# Designing a minibinder against ferredoxin

The target is ferredoxin: MTFVVTDNCKGCRFTDCVAVCPVECFHGDDEMLYIDPEECIDCGACVPECPVEAIYDEAQLPEDQQHWLKLNAERAPKLPVVSEQTDPLPGAEERKQQLGF

The starting binder is: SIALMIRVLDAVLDRLSFRYRVLRPDLSEDDAREAERVISELERIRSDLIRYGGDVAEVMAEVRRILKRYVRRIKRKWMDYQAR

This is the structural model for those sequences.
């Protein structure tokens, strides 16, 4: 059982979740973050911190987001750890509004 | 904020205590002691933060160091348990 970052993070990368992760399981590229399921301890502290609701318990992934489970597991180990909160991507606030947040 | 850090500690302690309760029969005595030590250390950190306050960034850094040991040792046992 793990948590999963989904497509709402893409183009936003707010990183509020990073600030509350006690195991530093978030990894990232220039588009979004991913959770490494081998490092995650399933505490769920990150979920309410995401401004665009990009993070789900694996058991509650929407049907159209199921592919993100494998993508997080495959991509996170290949990317640098993000251990400190950073500025969101340029355009993140506009995308947040477009997503309805 | 101190309130947010306490919520993080609560979430972590709930999860680790649940896992320990499930895993304890399958843990060696050394692994059981380490899991208990981690839980006790985190409980002390939470209590001190409530009573005395503190620098949230320094508290998180300490929690992360403690949990790095837990992830490397005890979470592997949890993952093996779930696979059975």
């Amino acid at each position: 059982m793990t948590f999963v970052v989904t497509d709402n993070c893409k183009g936003c990368r707010f990183t509020d979740c990073v600030a509350v992760c006690p195991v530093e399981c978030f990894h990232g590229d220039d588009e979004m973050l991913y959770i490494d399921p081998e490092e995650c301890i399933d505490c769920g502290a990150c979920v309410p911190e995401c401004p665009v609701e990009a993070i789900y318990d694996e058991a509650q992934l929407p049907e159209d987001q199921q592919h993100w489970l494998k993508l997080n597991a495959e991509r996170a180990p290949k990317l640098p750890v993000v251990s400190e909160q950073t500025d969101p991507l340029p355009g993140a606030e506009e995308r947040k509004q477009q997503l309805g947040f | 904020s101190i309130a947010l850090m306490i919520r993080v500690l609560d979430a972590v302690l709930d999860r680790l205590s649940f896992r320990y309760r499930v895993l304890r029969p399958d843990l060696s005595e050394d692994d059981a002691r380490e899991a208990e030590r981690v839980i006790s250390e985190l409980e002390r950190i939470r209590s001190d933060l409530i009573r005395y306050g503190g620098d949230v960034a320094e508290v998180m850094a300490e929690v992360r160091r403690i949990l790095k040991r837990y992830v490397r040792r005890i979470k592997r046992k949890w993952m093996d348990y779930q696979a059975r």

All structures and binding outcomes here are computational predictions, and none has been measured.

## Round 1

Problem: What does V8L, in the binder's first helix, do to the starting design?

Solution: V8L is expected to reduce affinity and is dropped. Valine rests against target V20 and P22, whereas leucine keeps only P22, and binder L4 also loses V20. The larger side chain may fit this patch poorly.

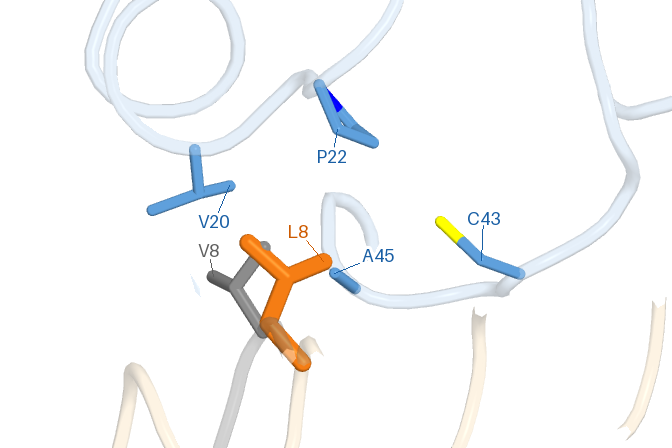
V8L near target V20, P22, C43 and A45, with the old side chain gray, the new one orange and target residues blue. Dashes in these pictures mark polar contacts in a single prediction; the text counts only contacts that most of the models share.

## Round 2

Problem: How does R64Y, in the binder's third helix, fare?

Solution: Predicted affinity falls sharply, so R64 stays. Arginine hydrogen-bonds to the target backbone at V18, C21 and S83 and forms a salt bridge with E24. Tyrosine merely lies against target V23 and E24, suggesting that a ring cannot replace this polar network.

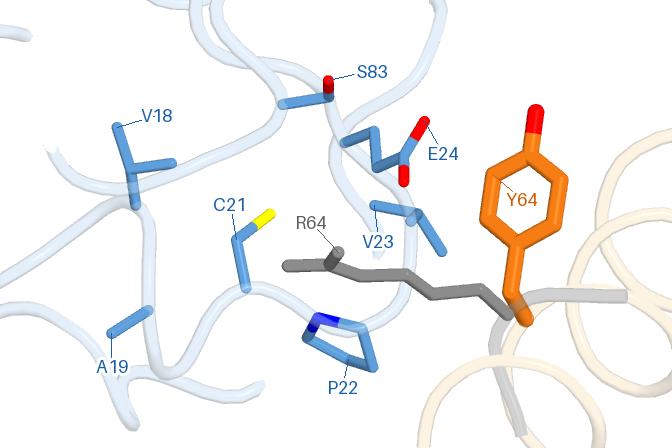
R64Y among target V18, C21, V23, E24 and S83.

## Round 3

Problem: What happens when L4R, R64A and K75Y are combined?

Solution: The trio is expected to reduce affinity greatly and is discarded. Beforehand, binder L4 touches target V20, binder R64 holds its network, and binder K75 hydrogen-bonds to the target backbone at P37, E38 and C40. The mutant cannot be placed reliably, so its contacts are unknown and no single mutation can be blamed.

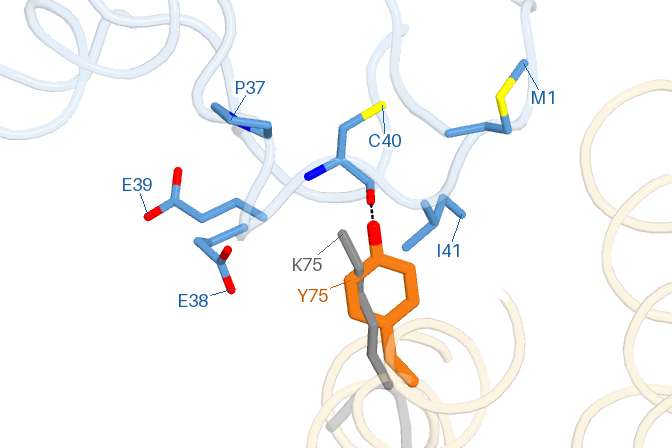
K75Y beside target P37, E38 and C40.

## Round 4

Problem: What is the joint effect of A11L, R19Q and L67M?

Solution: They are expected to enhance affinity, and all three enter the working design. In helix 1, position 11 trades target C43 for A45, while position 19 gives up a hydrogen bond to the target's I41 backbone and a salt bridge with D42. In helix 3, M67 keeps target P22 and V23 and adds I41. Extra nonpolar contact may help, but the mutations' contributions cannot be separated.

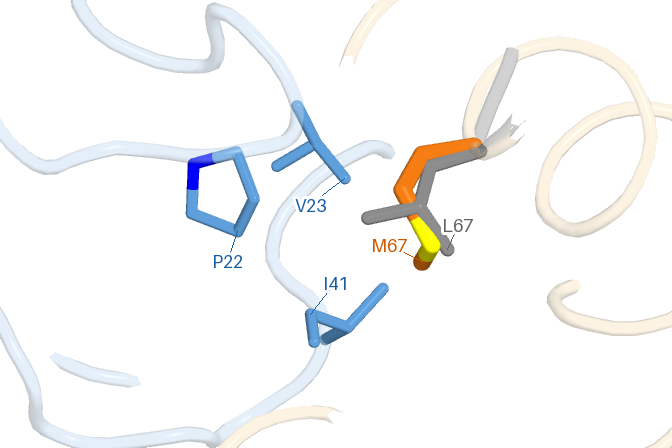
L67M with target P22, V23 and I41.

## Round 5

Problem: Does M60L, in helix 3, make a difference?

Solution: Predicted affinity hardly moves, and M60 is retained. Methionine sits against target V20 and C21, while leucine only grazes that area. A new salt bridge from binder R7 to target E49, and contact between binder V63 and target P22, may compensate.

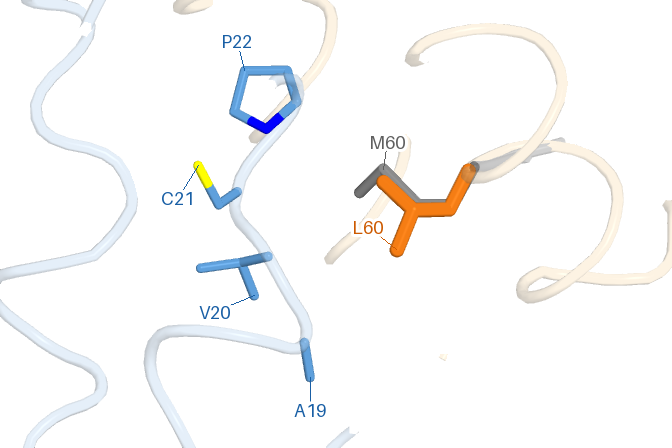
M60L near target A19, V20, C21 and P22.

## Round 6

Problem: How does the working design respond to R15E, M67V and M79L?

Solution: Affinity is expected to stay about level, so none is adopted. In helix 1, E15 replaces a salt bridge to target D42 with a like-charge pairing but also touches C43. Binder V67 loses target P22, and binder L79 scarcely reaches target E38. Binder K68 gains a salt bridge with target E24, so gains and losses may cancel.

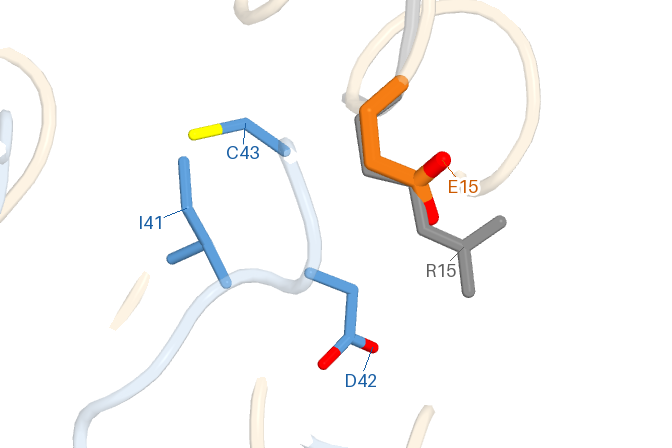
R15E beside target I41, D42 and C43.

## Round 7

Problem: What comes of placing a large ring in helix 1 with Q19W?

Solution: No real change in affinity is predicted, and Q19 remains. Glutamine only brushes target I41 and D42 here, so there seems little to lose. Tryptophan settles against that isoleucine, while binder R15 exchanges its salt bridge with target D42 for a hydrogen bond to the I41 backbone.

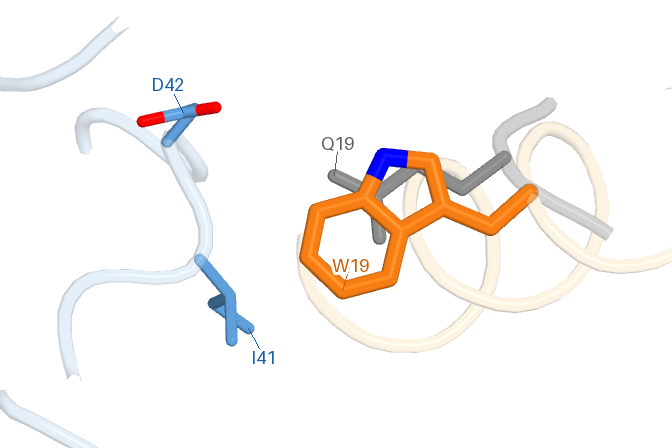
Q19W with target I41 and D42.

## Round 8

Problem: How does K75I, in helix 3, affect the design?

Solution: It is expected to reduce affinity and is set aside. Lysine hydrogen-bonds to the target backbone at P37 and C40 and lies along E38. Isoleucine touches target I41 instead, which probably cannot repay the loss of a charged hydrogen-bond donor beside an acidic loop.

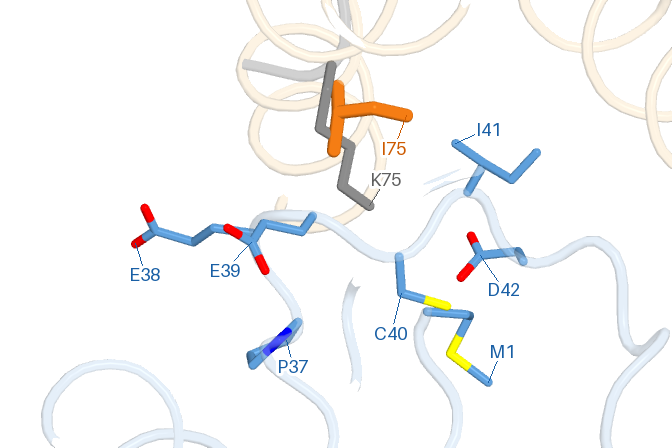
K75I among target P37, E38, C40 and I41.

## Round 9

Problem: What follows from introducing a negative charge with M60D?

Solution: Lower affinity is predicted, so methionine stays. Aspartate gives up target V20 and C21 and barely reaches A19, while binder L4, V8 and R64 also shed contacts. Since leucine is tolerated here, the likely trouble is a short, charged side chain beside a nonpolar patch.

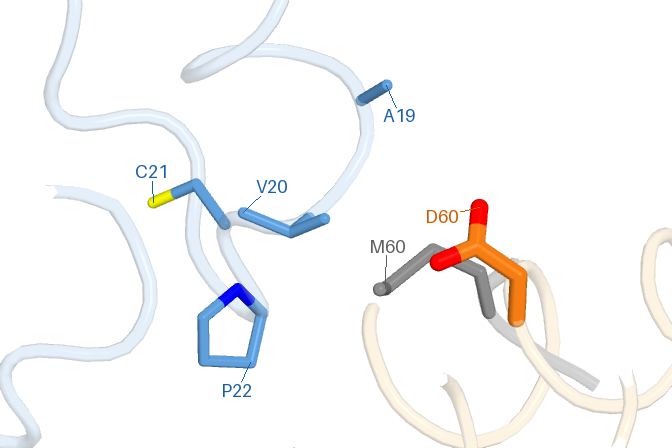
M60D near target A19, V20 and C21.

## Round 10

Problem: What does R76V, in helix 3, do?

Solution: Expected affinity is essentially unchanged, and the working design keeps R76. Its salt bridge with target E38 disappears, as does the one between binder R15 and target D42, and valine finds no lasting partner. These ion pairs seem to contribute little, as is common where water competes for charges.

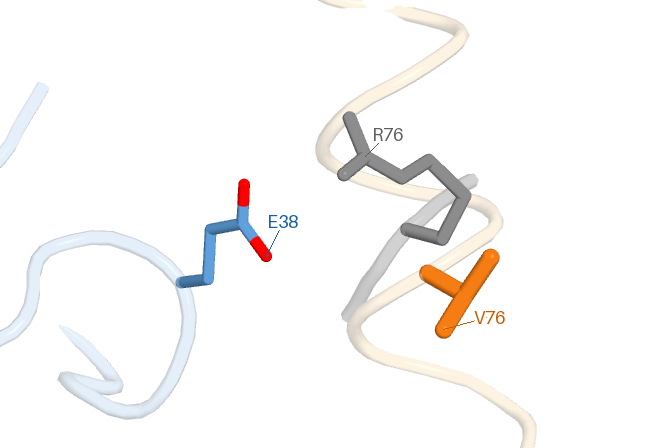
R76V with target E38.

## Round 11

Problem: How does R15E fare on its own?

Solution: It is expected to enhance affinity and joins the working design. Glutamate again forfeits the salt bridge and sits near the like charge of target D42, while adding contact with C43. Binder V8 also gains target A45. These contacts do not readily explain the gain, though the result suggests that the companion mutations in round 6 offset it.

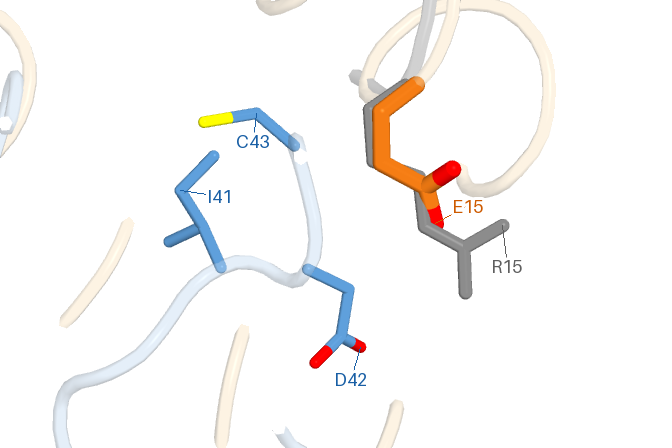
R15E near target I41, D42 and C43.

## Round 12

Problem: What happens when M67A shortens a side chain in helix 3?

Solution: Predicted affinity rises, and A67 is carried forward. Methionine covers target P22, V23 and I41, whereas alanine just skims the first two. Binder L16 now reaches target I41, binder K68 meets target V23, and binder Q19 hydrogen-bonds to target D42. Removing bulk may let these residues settle closer.

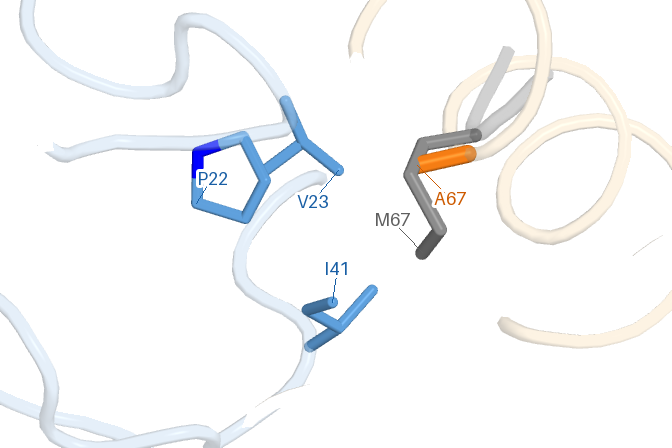
M67A beside target P22, V23 and I41.

## Round 13

Problem: What do the aromatic mutations V8Y, L16Y and R64F do together?

Solution: A steep loss of affinity is expected, and the set is rejected. The binder shifts on the target: Y8 leaves target V20 and A45 for I41 and C43, and binder Y16 has no stable contact. Binder F64 lies against target P22, I41 and C43 without arginine's polar bonds. That loss is a plausible cause, although it is not isolated here.

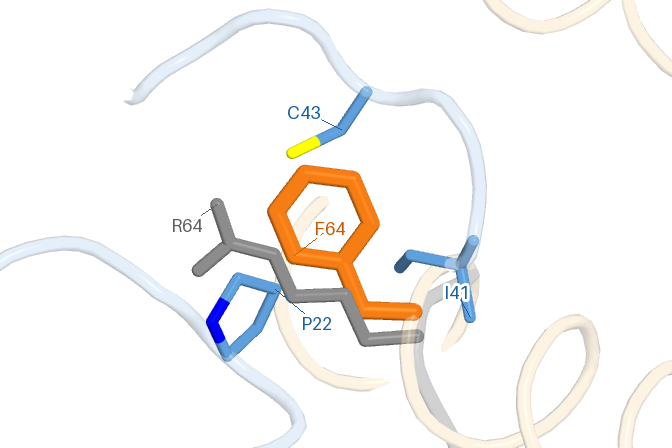
R64F with target P22, I41 and C43, the old binder overlaid on the new pose.

## Round 14

Problem: What is the effect of restoring the starting residue with L11A?

Solution: The modelled affinity is about the same, so L11 stays. Alanine touches target C43 in place of A45, and binder Q19 loses its hydrogen bond to target D42. Either side chain appears acceptable at position 11.

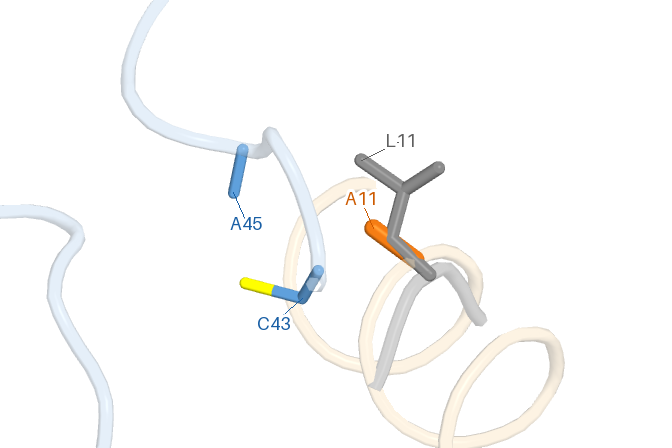
L11A near target C43 and A45.

## Round 15

Problem: How does Q19F play out in the working design?

Solution: Q19F is expected to reduce affinity severely and is not kept. Glutamine now hydrogen-bonds to target D42 and the I41 backbone, while phenylalanine can only lean on them. Binder W78 also loses its hydrogen bond to target D42. Tryptophan may be tolerated in round 7 because glutamine makes neither bond in that design.

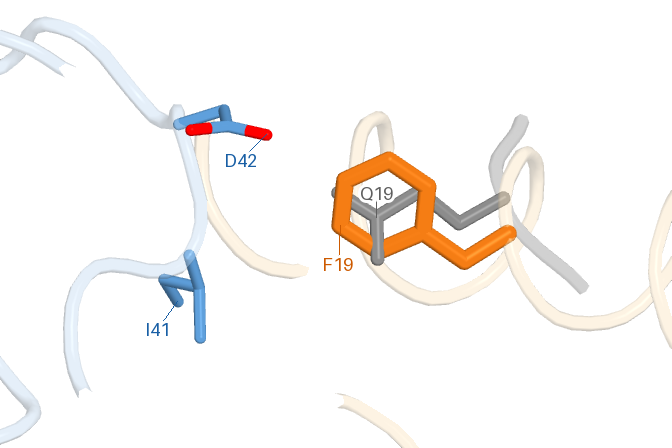
Q19F beside target I41 and D42.

## Round 16

Problem: Where do L11V, R64N and M79Y take the design?

Solution: Computed affinity drops a long way, leaving the working design unchanged. Binder V11 still touches target A45, but binder Y79 has only glancing contact with target P37 and E38. Binder N64 hydrogen-bonds to the target backbone at C21 and P22, yet lacks the bonds to V18 and S83 and the E24 salt bridge. Arginine's reach and charge probably matter, though the other mutations may contribute.

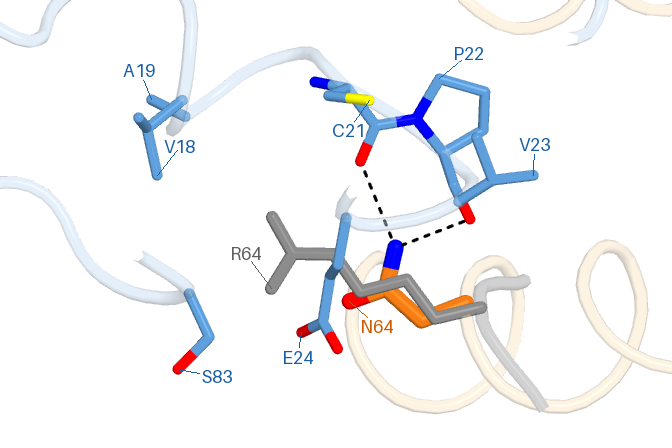
R64N among target V18, C21, P22, E24 and S83.

## Round 17

Problem: What does A67L, a return to the starting residue, bring?

Solution: Leucine is expected to reduce affinity, so alanine remains. The larger side chain contacts target P22, V23 and I41, but binder K68 and V71 both lose target V23, and K68 no longer lies against target E24. Bulk here seems to come at its neighbors' expense.

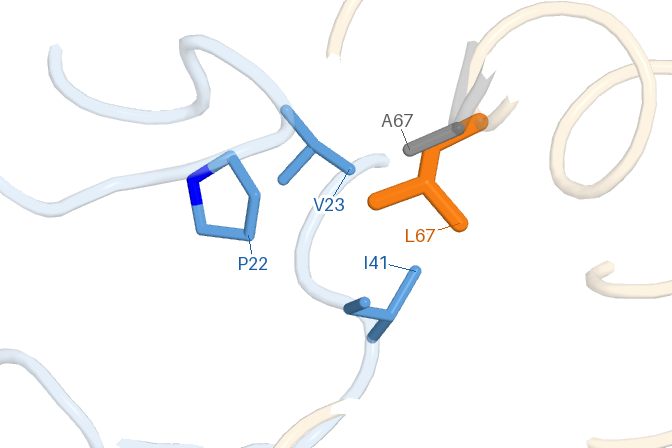
A67L with target P22, V23 and I41.

## The final design

The best design overall comes from round 12: SIALMIRVLDLVLDELSFQYRVLRPDLSEDDAREAERVISELERIRSDLIRYGGDVAEVMAEVRRIAKRYVRRIKRKWMDYQAR

It carries A11L, R15E, R19Q and L67A, which together are expected to enhance affinity greatly over the start.

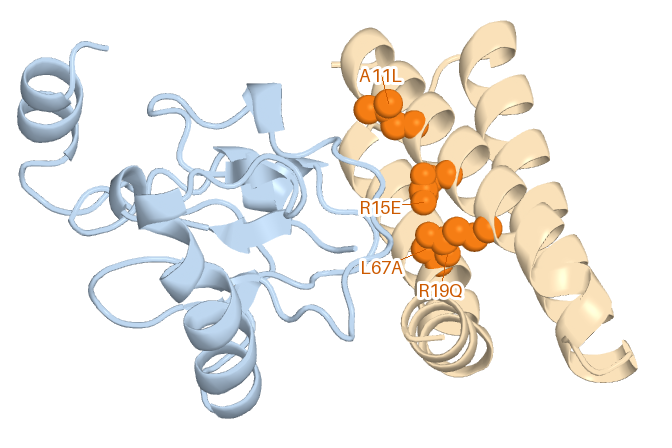
The final complex, with the target pale blue, the binder pale orange and side chains that differ from the start as orange spheres.

## What this target wants from a binder

The predictions favor two long, positive side chains on binder helix 3 that hydrogen-bond to the target backbone. R64 reaches target V18, C21 and S83 and pairs with E24, and every variant lacking it has far lower predicted affinity. Binder K75 serves target P37 and C40. On helix 1, the final design favors glutamine at 19, bonding to target I41 and D42.

Around these, the predictions prefer nonpolar residues of suitable size: valine at binder position 8, methionine or leucine at 60, and a small alanine at 67, facing target P22 and V23. Binder positions 11 and 76 appear more forgiving.

They disfavor replacing binder R64 or K75, leucine at 8 or 67, aspartate at 60 and phenylalanine at 19. Charge matching alone is a poor guide, since glutamate is preferred to arginine at binder position 15 even beside target D42.